Q: The target is a DUF4878 domain-containing protein from Methanofollis fontis.

Target sequence: MNEDAIWDLLSADAQSKESKDSIYNTIYGIYSQGTKPYDYEITNIDETGAKAIVYVSIKSKVQGYKITSDLEVPFVFEDETWKIDDFVVLI

Starting minibinder sequence: SPKVKIKGKLSPAGKKIVKTASRIMDILVDEDEEEEEEDGGIPPEKVKKLIEKLQKRFAKKGKLLTLKNIAKGIKKLRAQ

Modelled complex:
Amino acid sequence: MNEDAIWDLLSADAQSKESKDSIYNTIYGIYSQGTKPYDYEITNIDETGAKAIVYVSIKSKVQGYKITSDLEVPFVFEDETWKIDDFVVLI
Amino acid sequence: SPKVKIKGKLSPAGKKIVKTASRIMDILVDEDEEEEEEDGGIPPEKVKKLIEKLQKRFAKKGKLLTLKNIAKGIKKLRAQ
Repeated sequence: MNEDAIWDLLSADAQSKESKDSIYNTIYGIYSQGTKPYDYEITNIDETGAKAIVYVSIKSKVQGYKITSDLEVPFVFEDETWKIDDFVVLI
Repeated sequence: SPKVKIKGKLSPAGKKIVKTASRIMDILVDEDEEEEEEDGGIPPEKVKKLIEKLQKRFAKKGKLLTLKNIAKGIKKLRAQ
């Protein structure tokens, strides 16, 4: 898991709520308990000015059970690039 | 892109946003198959009903059901 790469994709507001260690611990904690995303599909996007929401369908194995779930990834335009505005929604 | 199934045209900004979303998802998703064939001992029907119940509960709150919530629910089911 590369928390450095995730960190660089976060907005300033998202970074204010996290650290590289908190990102690592969140992801490692989920994976070590048998949750493994194995496929995804980006299905929609809603843009509103300097903000957007990307809709993702995720296939995961959760403690041996295959499930499909939905994710909404918020974005904000910041420092001339689009950044993810909340890390917690990725999990 | 095979992972992007958005209908219609993307704006120039939308293309950049989707590209960034793909980058984060590629980091989080491990396509390597390492799954053991072992079930967790809970009948799949019970897990399906749990997920349906959680989806209804979260929908009433206007919230999206996350992988973290699903994993917690399965843990509670095992602890019974």

A: All structures and outcomes here are computed predictions, not measurements.

Q: Step 1 changes the binder by G to K at position 8, V to A at 18, P to K at 44 and Q to K at 55. The old residues make little or no target contact. What happens?

A: Predicted affinity rises, and this becomes the template. K8 forms a salt bridge with target D46 and a hydrogen bond to the target's I45 backbone, while K44 meets target Y65. Either could help, but neither is tested alone.

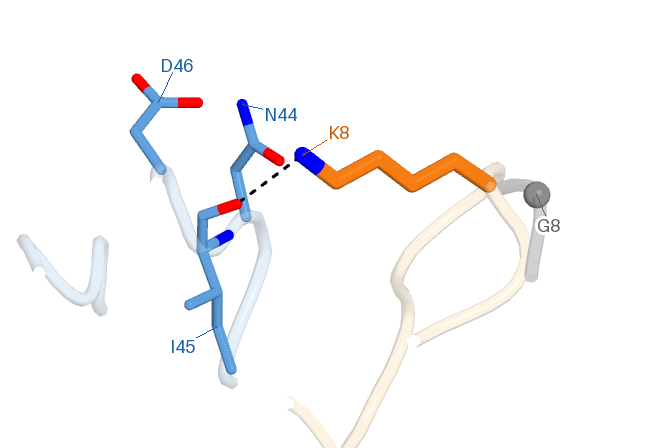
G to K at position 8, with the old residue gray, the new orange, and target N44, I45 and D46 blue. Here and below, any dashes link polar atoms that lie close in one sampled model; the description keeps to bonds found in a majority of the models.

Q: Step 2 makes A to P at position 18, I to V at 24, E to M at 37 and R to W at 78. Binder I24 touches target I6, L9, I84 and L90, while E37 and R78 hydrogen-bond to target K66 and Q63, respectively.

A: Predicted affinity falls sharply. Valine keeps only target L9 and I84, those hydrogen bonds disappear, and proline may distort the first helix.

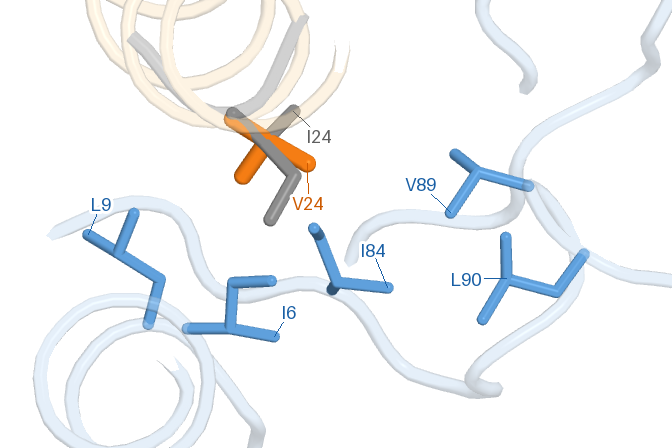
I to V at position 24, near target I6, L9, I84 and L90.

Q: Step 3 makes K to G at position 8 and I to M at 17. K8 pairs with target D46, and I17 lies against target I45, E47, F75 and W82.

A: Predicted affinity is about unchanged, so the template stays. Methionine trades target I45 for A52. The salt bridge is gone, suggesting that it is dispensable.

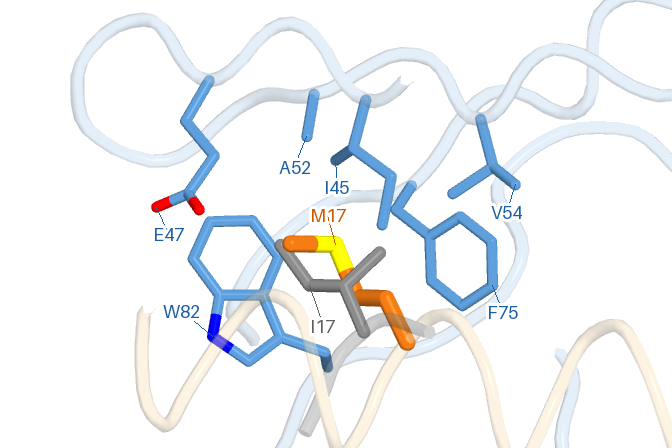
I to M at position 17, near target I45, A52, F75 and W82.

Q: What about step 4, A to V at position 21 and K to R at 44? A21 faces target V54 and F75, and K44 rests on target Y65.

A: It comes out behind in the prediction. Valine adds target I42, but arginine finds no lasting partner. Crowding at 21 or the lost tyrosine contact could be responsible.

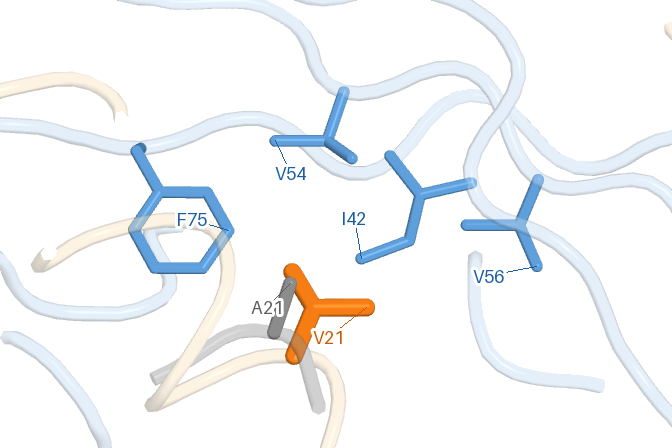
A to V at position 21, near target I42, V54 and F75.

Q: Step 5 brings V to I at position 29 and E to D at 35. V29 lies along target P37 through Y40, and E35's backbone bonds to target K66.

A: The pair is computed to be neutral and is not kept. Isoleucine touches the same stretch, so its extra carbon seems to add little. Aspartate only grazes target K66.

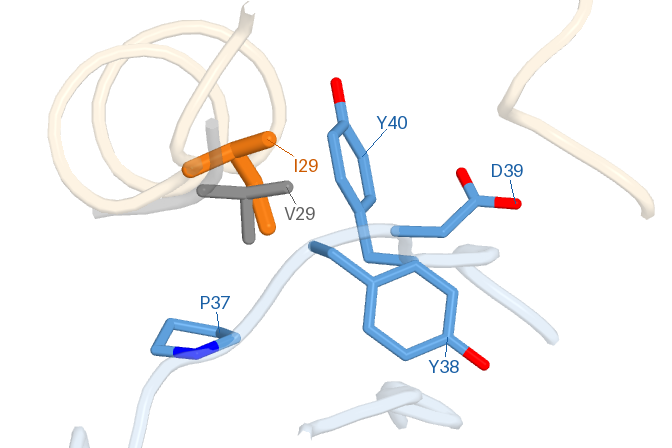
V to I at position 29, beside target P37 through Y40.

Q: Step 6 is I to M at position 24 and L to Q at 64. I24 sits among target I6, L9, I84 and L90, and L64 against target L71 and E72.

A: This is predicted to boost binding and becomes the template. Flexible methionine reaches target V73, I84 and F87, while glutamine hydrogen-bonds to the target's E72 backbone. The gain may reflect hydrophobic fit, the new bond or both.

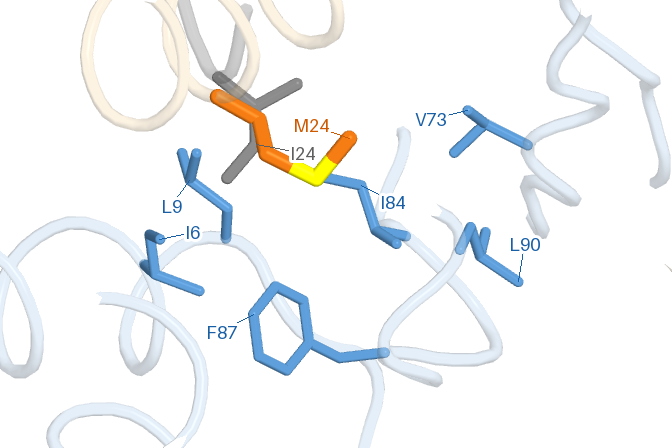
I to M at position 24, near target V73, I84 and F87.

Q: Step 7 combines M to E at position 24, L to F at 28, Q to F at 64 and L to S at 67. M24 and Q64 hold those new contacts, L28 touches target Y31 and I91, and L67 touches target T35, S60 and I91.

A: Predicted affinity is far lower. F28 gains packing, but glutamate puts a charge against hydrophobic target I6 and I84, probably at a cost. Position 64 also loses its hydrogen bond, and serine covers less than leucine.

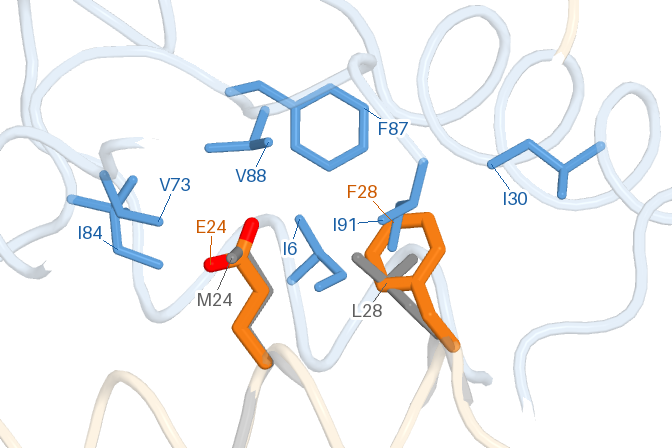
L to F at position 28 and M to E at 24, near target I6, I30, I84 and F87.

Q: In step 8, I to A at position 27 joins E to D at 31. Binder I27 touches target N2 and I6, and E31 sits near the like-charged target D39.

A: The substitutions are computed to be unfavorable. Aspartate avoids that repulsion and alanine keeps both neighbors, so the contacts give no clear explanation.

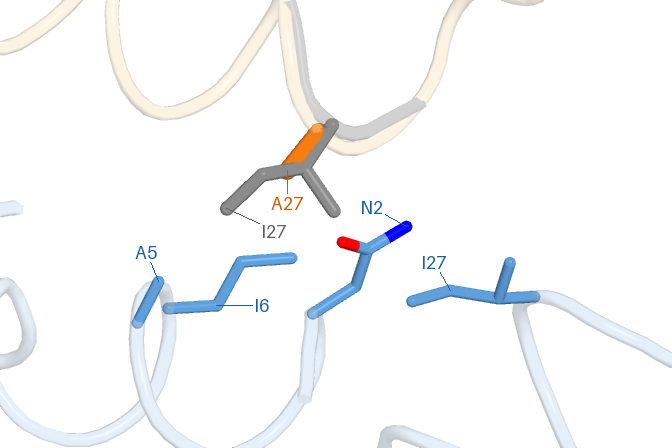
I to A at position 27, near target N2, A5 and I6.

Q: Step 9 makes K to T at position 5, I to L at 51, K to L at 68 and I to M at 74. Their target partners include E41, I67, Q33 and V62, respectively.

A: Predicted affinity falls, although threonine adds hydrogen bonds and both leucines find new partners. M74 loses target Q63 and Y65, which may offset those gains.

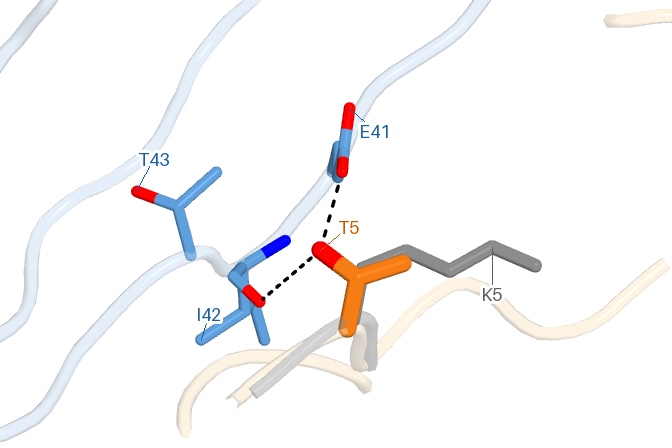
K to T at position 5, beside target E41, I42 and T43.

Q: Step 10 pairs I to M at position 17 with R to I at 23. I17 still touches target I45, E47, F75 and W82, and R23 touches target L9.

A: Predicted affinity holds level, and the template stays. Methionine again trades target I45 for A52, and isoleucine keeps target L9. Position 17 appears to accept either hydrophobic residue.

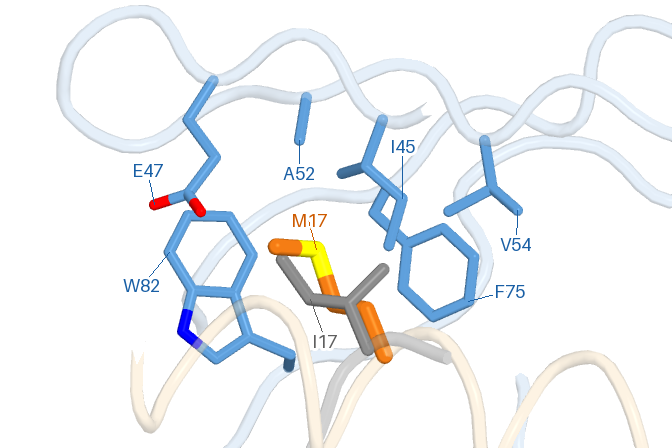
I to M at position 17, among target I45, E47, A52, F75 and W82.

Q: How does step 11 fare, with M to V at position 24 and E to D at 34? M24 touches target V73, I84 and F87, and E34 forms a salt bridge with target K66.

A: It ties in the prediction and is set aside. Valine contacts target L9 and I84, and the salt bridge vanishes. Valine seems tolerated, which points toward the other substitutions in step 2.

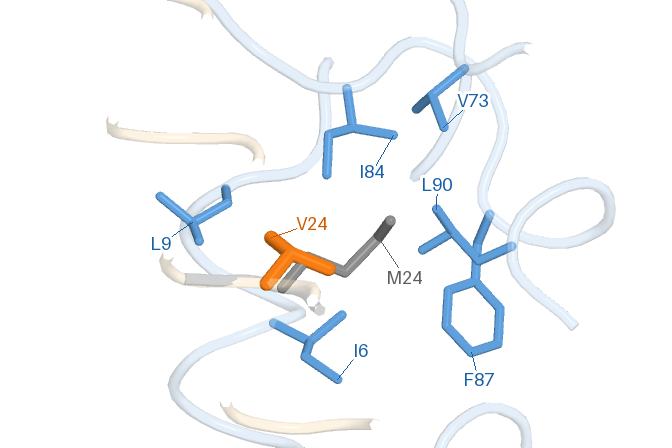
M to V at position 24, near target L9, V73, I84 and F87.

Q: Step 12 makes K to G at position 8, I to L at 27, D to E at 30 and Q to L at 64. K8 and Q64 bond to the target backbone, binder I27 touches target N2 and I6, and D30 meets target Y31, K36 and P37.

A: This is predicted to diminish binding. L27 adds target A5, but E30 loses target Y31, and the bonds from 8 and 64 disappear. Since glycine at 8 appears tolerated in step 3, the other changes are likelier causes.

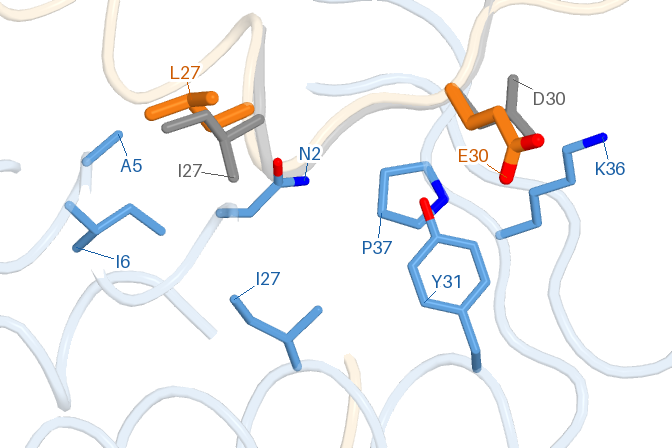
D to E at position 30 and I to L at 27, near target N2, A5, Y31 and K36.

Q: Step 13 is I to M at position 6 and I to E at 70. Binder I6 runs along target I42 through I45, and I70 touches target V62.

A: It comes out far behind in the prediction. Methionine keeps only target T43 and N44, and glutamate leaves target V62 to bond with S69. Lost hydrophobic contact at both sites is a plausible reason.

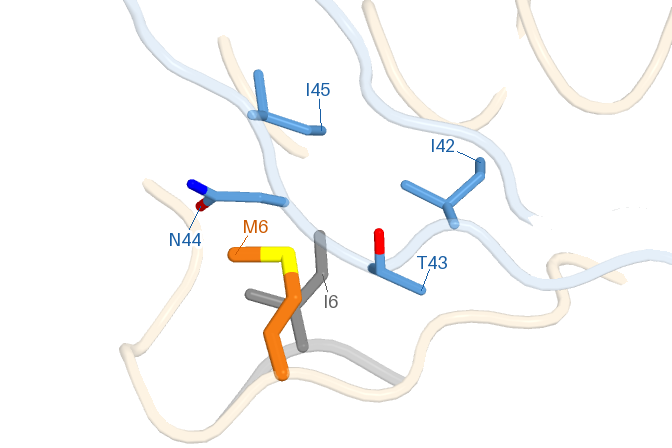
I to M at position 6, beside target I42 through I45.

Q: Step 14 brings Q to E at position 64 and R to I at 78. The old residues hydrogen-bond to target E72 and Q63, respectively.

A: Predicted affinity falls steeply. Neither replacement keeps those bonds, and glutamate may also repel target E72.

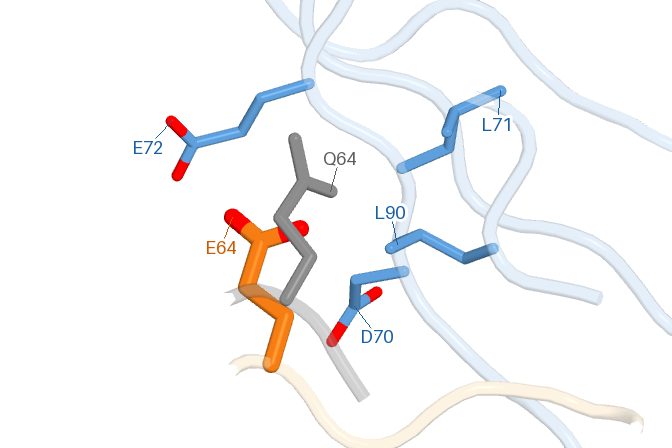
Q to E at position 64, near target D70, E72 and L90.

Q: And step 15, L to F at position 67 with R to A at 78? L67 rests on target T35, S60 and I91, while R78 bonds to target Q63.

A: This is computed to be strongly unfavorable. Phenylalanine reaches further, including target I30, P37 and L90, but alanine loses contact. Every replacement of R78 so far accompanies a large drop, suggesting that arginine matters, though it never changes alone.

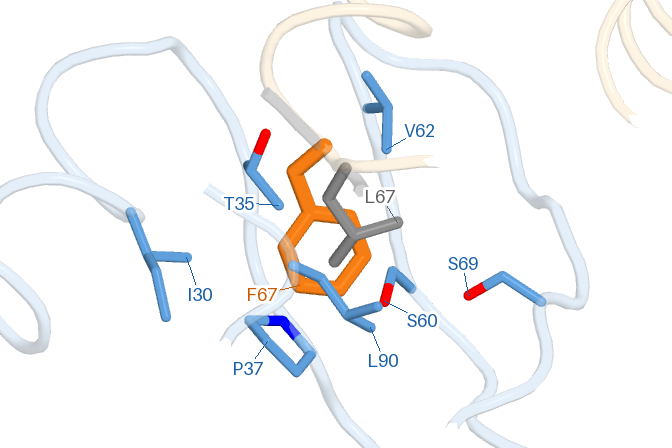
L to F at position 67, near target I30, T35, P37 and L90.

Q: Step 16 makes T to L at position 20 and K to Q at 68. T20 touches target L9, F75 and I84, and K68 touches target Q33.

A: Predicted affinity hardly moves, leaving the template in place. Leucine settles on target F75 and W82, apparently an even trade, and glutamine only brushes the target.

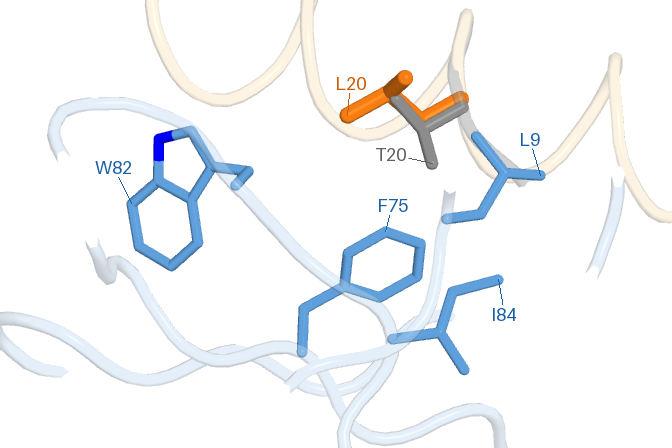
T to L at position 20, near target L9, F75, W82 and I84.

Q: Step 17 is D to F at position 32 and E to F at 35. D32 grazes target K36, and E35 forms a salt bridge with target K61.

A: Predicted affinity is higher, making this the template. F32 nestles among target I27, I30, Y31, K36, P37 and I91, and F35 meets target Y28 and Y31. The rings probably suit this largely hydrophobic surface better than acids do, though their separate shares are unknown.

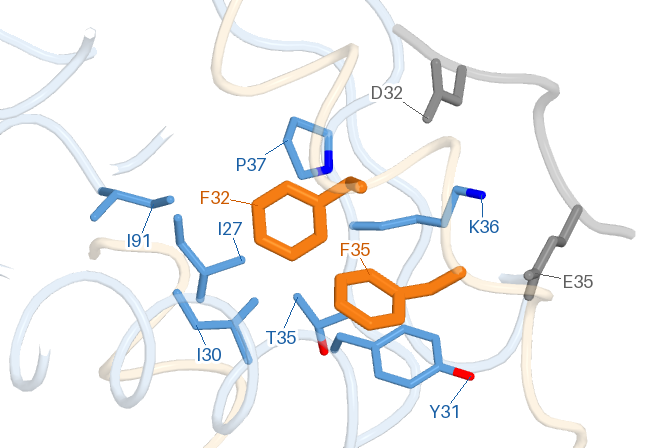
D to F at position 32 and E to F at 35, with the old binder overlaid on the new pose, near target I27, I30, Y31 and I91.

Q: Step 18 makes F to D at position 35 and D to F at 39. F35 lies on target Y28 and Y31, and binder D39 skims target Q63.

A: Predicted affinity is lower. F39 gains packing against target Q33, G34 and Q63, while D35 hydrogen-bonds to target Y31. These seemingly cannot replace the aromatic packing at 35.

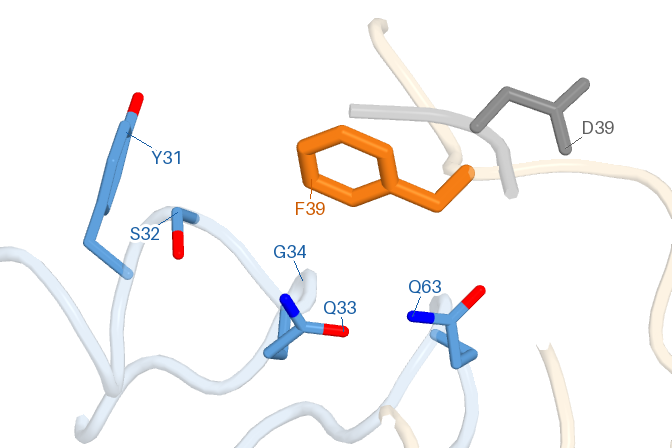
D to F at position 39, near target Q33, G34 and Q63.

Q: Which design is best overall?

A: The template from step 17, which carries K8, A18, M24, F32, F35, K44, K55 and Q64. Its predicted affinity is far higher than the starting design's, and its interface is modelled with confidence.

Final sequence: SPKVKIKKKLSPAGKKIAKTASRMMDILVDEFEEFEEEDGGIPKEKVKKLIEKLKKRFAKKGKQLTLKNIAKGIKKLRAQ

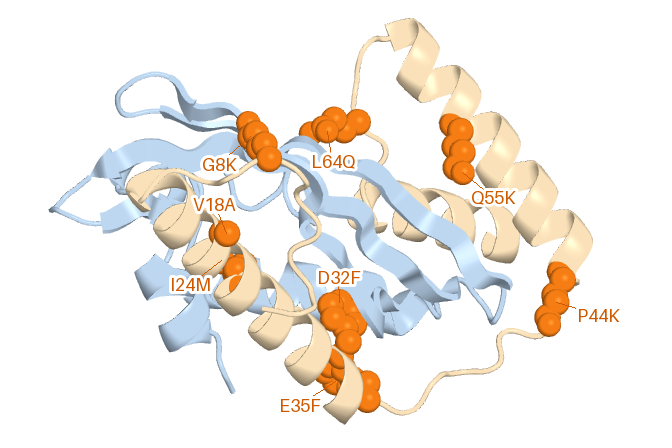
The final complex, with the target pale blue, the binder pale orange and side chains that differ from the start as orange spheres.

Q: What does this target want from a binder?

A: The predictions favor broad hydrophobic coverage, with aromatic rings at binder positions 32 and 35 around target Y31 and a nonpolar residue at 24 near target I84. They accept isoleucine or methionine at 17 against target F75 and W82, and favor keeping isoleucine at 6 and 70. Among polar residues, they favor glutamine at 64 for the target's E72 backbone and arginine at 78, which bonds to target Q63 in earlier templates and to target S32 and Q33 in the final one.

They disfavor acids at 24, 64 and 70, and possibly proline at 18 or extra bulk at 21. Because every step combines substitutions, these preferences for single positions remain inferences.